Biochemist: The target is a putative restriction endonuclease domain-containing protein from the Terrabacteria group, possibly a single domain of it: MPLPKENKKYTYADYLTWPEGERYEIIDGVPYMQAAPTWQHQAVLLELSRQFANYLRNKTCMVFTSPFDLRLPEDNNQNDDDVTNVLQPDIVVVCDRSGLRKTGYYGTPDLIVEIVSSSSMRRDKLEKFNIYEKSGVKEYWIVEPEGKIVSVFVLQDSKRYGRPEIYADEDKVKVTIFDDLIIDLKPVFDY

The starting design is a 65-residue minibinder: MYTEYEKEIIAYIRKYPKRMKRLLKLIKESPEFAEFYLEVYQNAGFKNSEKVFELAEEVLKEEER

How does it sit?

Structural biologist: Every structure and binding effect we discuss is computed, not measured. The binder's third helix lays F36 and V40 on a hydrophobic patch formed by target L126, F129, I142 and F153. From its second helix, R19 and R22 reach the target's acidic E165, D169 and D171. Each mutant is compared with the parent, meaning the best design so far.

Biochemist: Binder F46, in a loop, has no steady target contact. How would F46D change engagement?

Structural biologist: It is predicted to strengthen engagement, and this mutant becomes the parent. D46 forms a salt bridge with target R163, which binder Y5 now also touches and hydrogen-bonds. The gain probably comes from exchanging an unengaged ring for a complementary charge.

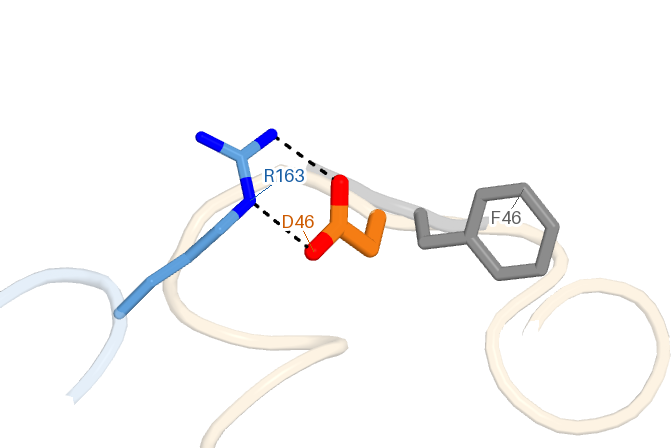
F46D beside target R163, with the old side chain gray, the new one orange and the target blue. Each close-up shows one of several predicted models, with close polar atoms joined by dashes; a bond that most other predictions lack is treated as absent in the text.

Biochemist: Binder L26 rests against target E144, and binder Y37 hydrogen-bonds to target S151. Is L26A+Y37I a weaker or stronger partner?

Structural biologist: Weaker, the prediction suggests. A26 only grazes target I149, and I37 only grazes target P164. Lost packing and the missing hydroxyl could both matter, but this pair cannot separate them.

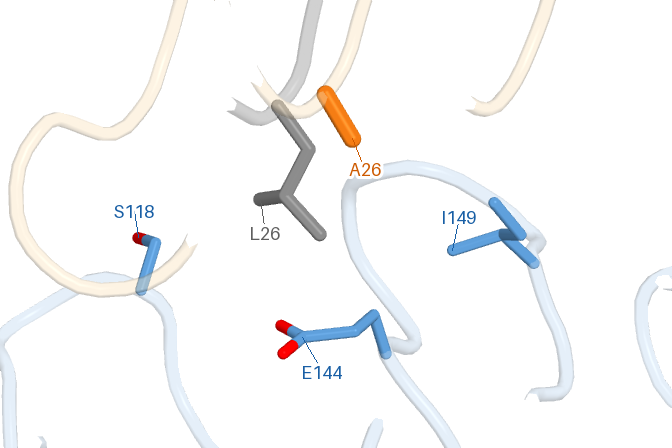
L26A with target S118, E144 and I149.

Biochemist: Were the binder to carry just L26E, replacing that leucine beside target E144, how would it fare?

Structural biologist: Likely worse than the parent, as modelled. E26 gains a hydrogen bond to target S118 but brings its negative charge close to E144. Repulsion plausibly outweighs the new bond.

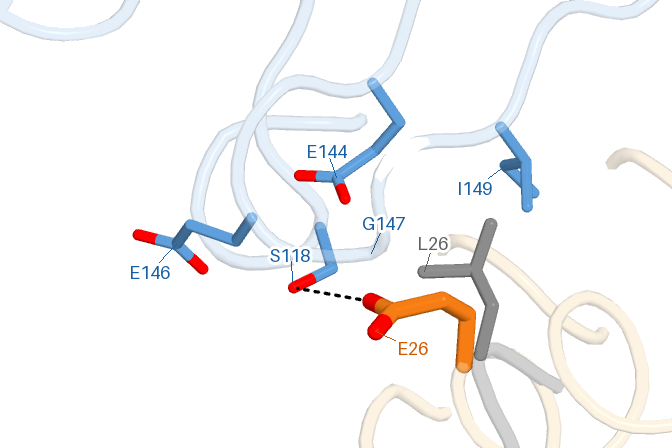
L26E with target S118, E144, E146 and I149.

Biochemist: Binder E32, in helix 3, leans on target M121 in the parent. What would E32G do to engagement?

Structural biologist: Predicted engagement is about unchanged, so the parent stays. Glycine hardly reaches M121, while binder S30 gains a hydrogen bond to the backbone of target S118. Either the glutamate contributes little or nearby adjustments compensate.

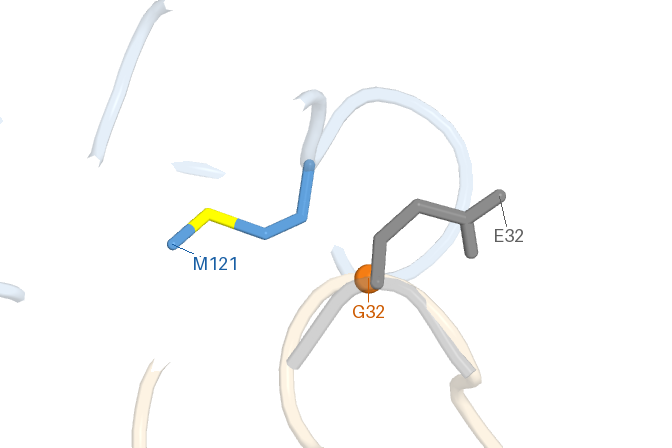
E32G with target M121.

Biochemist: Binder R19 forms salt bridges with target E165 and D171 and hydrogen-bonds to the I166 backbone. Binder F36 covers the hydrophobic patch. Is R19M+F36L a weaker or stronger partner?

Structural biologist: Far weaker, by prediction. No reliable bound arrangement emerges, so I cannot describe new contacts. Methionine lacks arginine's charge and leucine lacks the broad ring; either loss, or both, could be responsible.

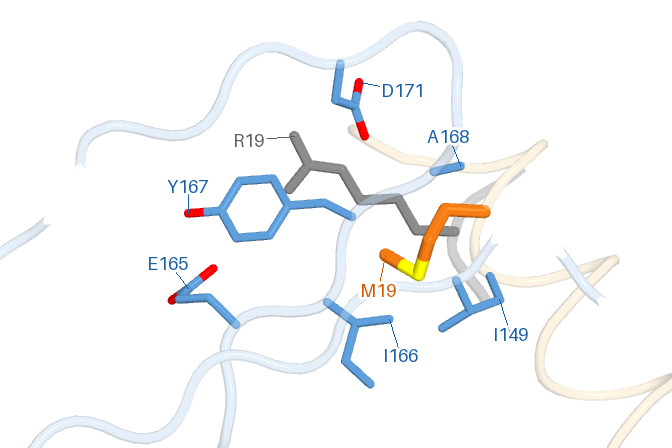
R19M with target E165, I166, Y167 and D171.

Biochemist: Binder L23 touches target I149 and I166, and binder Y41 lies against target R163 and P164. How would L23A+Y41I fare?

Structural biologist: It is expected to fare worse than the parent. A23 only brushes the two isoleucines, and I41 scarcely reaches P164. The smaller side chains probably leave the interface underpacked, though each one's share is unknown.

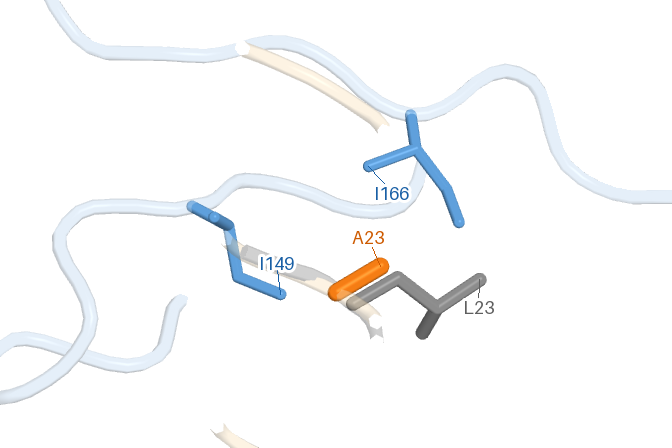
L23A with target I149 and I166.

Biochemist: Binder N43, in helix 3, just grazes target R160. How would N43K change engagement?

Structural biologist: It leaves computed engagement about the same and is not kept. K43 makes a salt bridge with target E133 and a hydrogen bond to N130, and its backbone bonds to R160. Such polar contacts may only repay the cost of displacing water and ordering a flexible lysine.

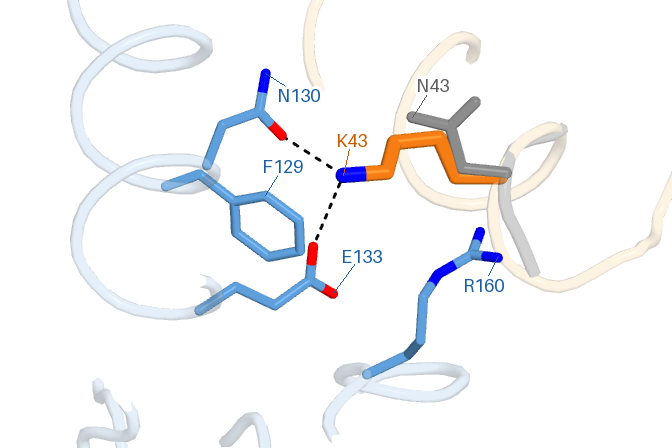
N43K with target F129, N130, E133 and R160.

Biochemist: Binder V40 sits on target F129 and F153, and binder E32 on target M121. Is E32G+V40A weaker or stronger?

Structural biologist: Apparently neither, in the prediction, so the parent stands. A40 keeps F153 but loses F129, and G32 again skims M121. This part of the patch seems to tolerate a smaller nonpolar residue.

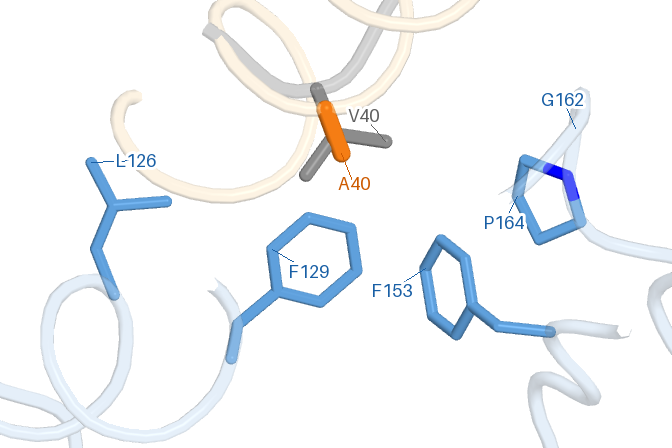
V40A with target L126, F129 and F153.

Biochemist: Binder E39 touches target L126, while binder L23 meets those two target isoleucines. Were the binder to carry L23Y+E39D, how would it fare?

Structural biologist: On par with the parent, as computed, and neither replacement is retained. Y23 still covers I149 and I166, and D39 still touches L126. Preserving that packing may be enough, even though binder K18 loses its salt bridge with target E170.

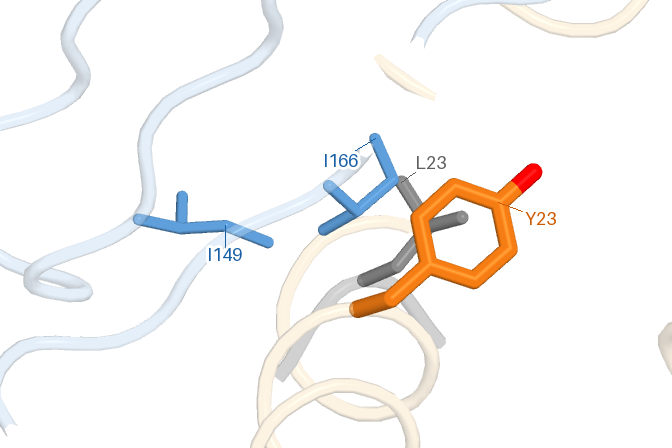
L23Y with target I149 and I166.

Biochemist: Binder E50, in helix 4, makes no lasting target contact. How would E50L affect engagement?

Structural biologist: Modelled engagement stays about level, so E50 remains. Leucine finds no steady partner either, which suggests the position lies outside the interface.

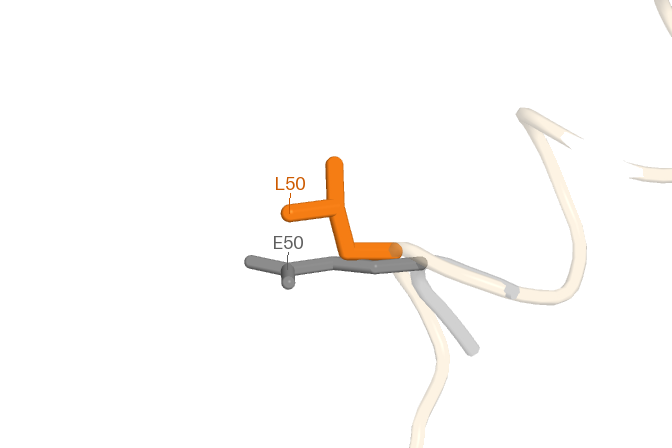
E50L, with no target residue close enough to draw.

Biochemist: Back at binder E39, against target L126, does E39V make a weaker or stronger partner?

Structural biologist: Neither, the prediction suggests, and the parent is unchanged. Valine keeps the L126 contact. Glutamate, aspartate and valine all manage it, so charge seems unimportant here.

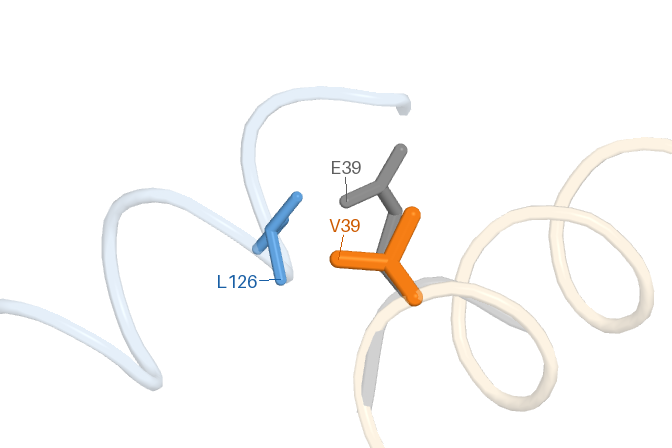
E39V with target L126.

Biochemist: Binder A44, late in helix 3, nestles against target G162 and R163. How would the binder fare with A44Y?

Structural biologist: Worse than the parent, by prediction. Y44 spreads along the target loop from R160 to R163 and hydrogen-bonds to the backbones of Y161 and G162, while binder E32 loses target M121. The contacts don't readily explain the result; perhaps the bulky ring disturbs how the helix sits.

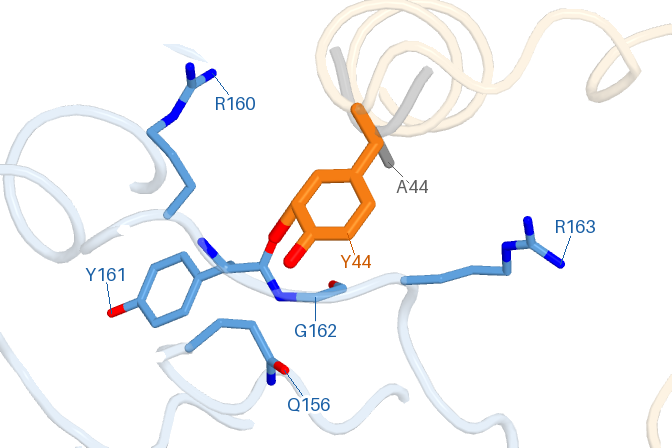
A44Y with target R160, Y161, G162 and R163.

Biochemist: Consider binder R19 alone, with its salt bridges to target E165 and D171 and its bond to the I166 backbone. How would R19L change engagement?

Structural biologist: It greatly weakens predicted engagement. L19 lies against target I166, Y167 and A168 but makes none of those polar links, and binder Y12 also loses its hold on target E165. Packing apparently cannot substitute for arginine's charge and hydrogen bonds, which also fits the earlier mutant containing R19M.

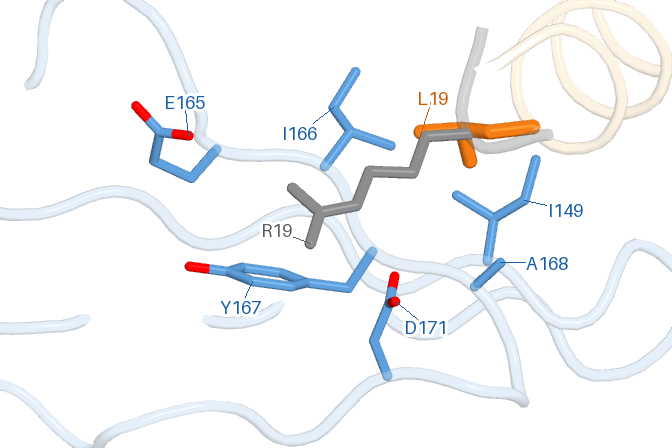
R19L with target E165, I166, Y167, A168 and D171.

Biochemist: Binder Y5, in helix 1, touches and hydrogen-bonds to target R163. Binder F33, in helix 3, contacts target V116, S118, M121 and E144. Is Y5R+F33A a weaker or stronger partner?

Structural biologist: Stronger, as modelled, and it becomes the parent. The new residues' own contacts don't explain why: R5 lies against the like-charged R163, and A33 merely brushes target K125. Elsewhere, binder Y12 regains a hydrogen bond to the target I166 backbone, binder E32 meets target R122, and the backbone of binder A44 bonds to R163. Removing the ring may let the binder settle better, but neither replacement can be credited alone.

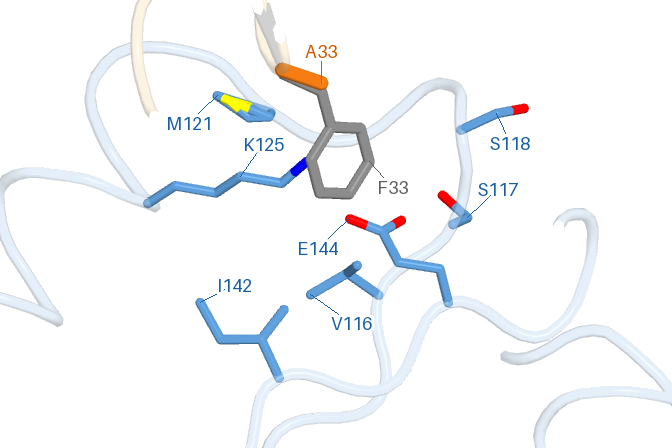
F33A with target V116, S118, M121, K125 and E144.

Biochemist: In this parent, binder L26 still rests on target E144. Were it to carry L26V, how would it fare?

Structural biologist: Likely on par, by prediction, so leucine stays. V26 touches target I149 instead, and binder Y37 gains a hydrogen bond to E144. Valine plausibly works because it keeps some packing, unlike alanine, without glutamate's repulsion.

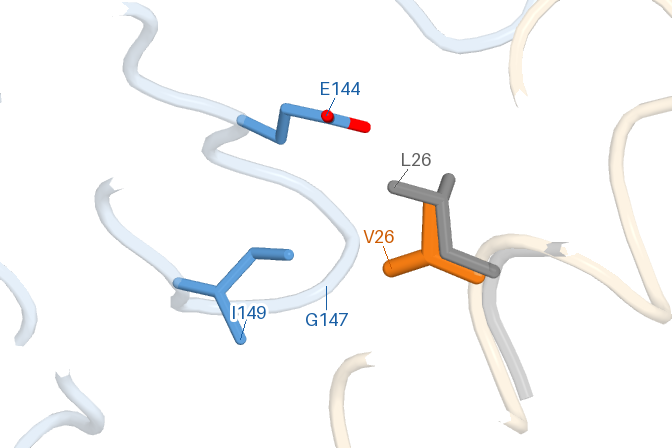
L26V with target E144, G147 and I149.

Biochemist: Which design comes out best overall?

Structural biologist: The one carrying Y5R+F33A+F46D. It is predicted to be a far better partner than the start, with a confidently modelled interface: MYTEREKEIIAYIRKYPKRMKRLLKLIKESPEAAEFYLEVYQNAGDKNSEKVFELAEEVLKEEER

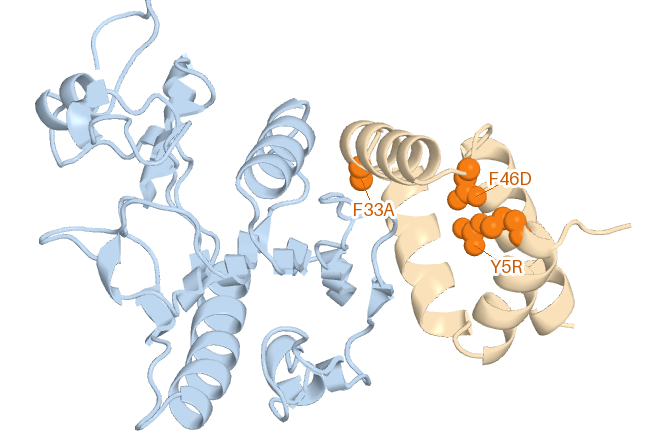
The final complex, with the target pale blue, the binder pale orange and the side chains changed by Y5R+F33A+F46D as orange spheres.

Biochemist: So what does this target want from a binder?

Structural biologist: The predictions favor complementary charges around a hydrophobic center. The clearest evidence is for arginine at binder position 19, facing target E165 and D171, and aspartate at 46, facing target R163. Binder Y12, K18 and R22 add polar contacts along the acidic stretch, though their importance is untested.

They also favor keeping binder F36 on the hydrophobic patch, a sizable side chain at 23 against target I149 and I166, and tyrosines at 37 and 41, although that evidence comes from paired replacements. Binder position 26 suits leucine or valine, and 44 seems best kept small. Alanine at 33 is favored together with arginine at 5, while 32, 39, 40, 43 and 50 show some tolerance.

The predictions argue against a nonpolar residue at 19, an acid at 26, a bulky ring at 44, and shrinking 23 with 41 or 26 with 37. Extra contacts alone do not ensure stronger predicted binding.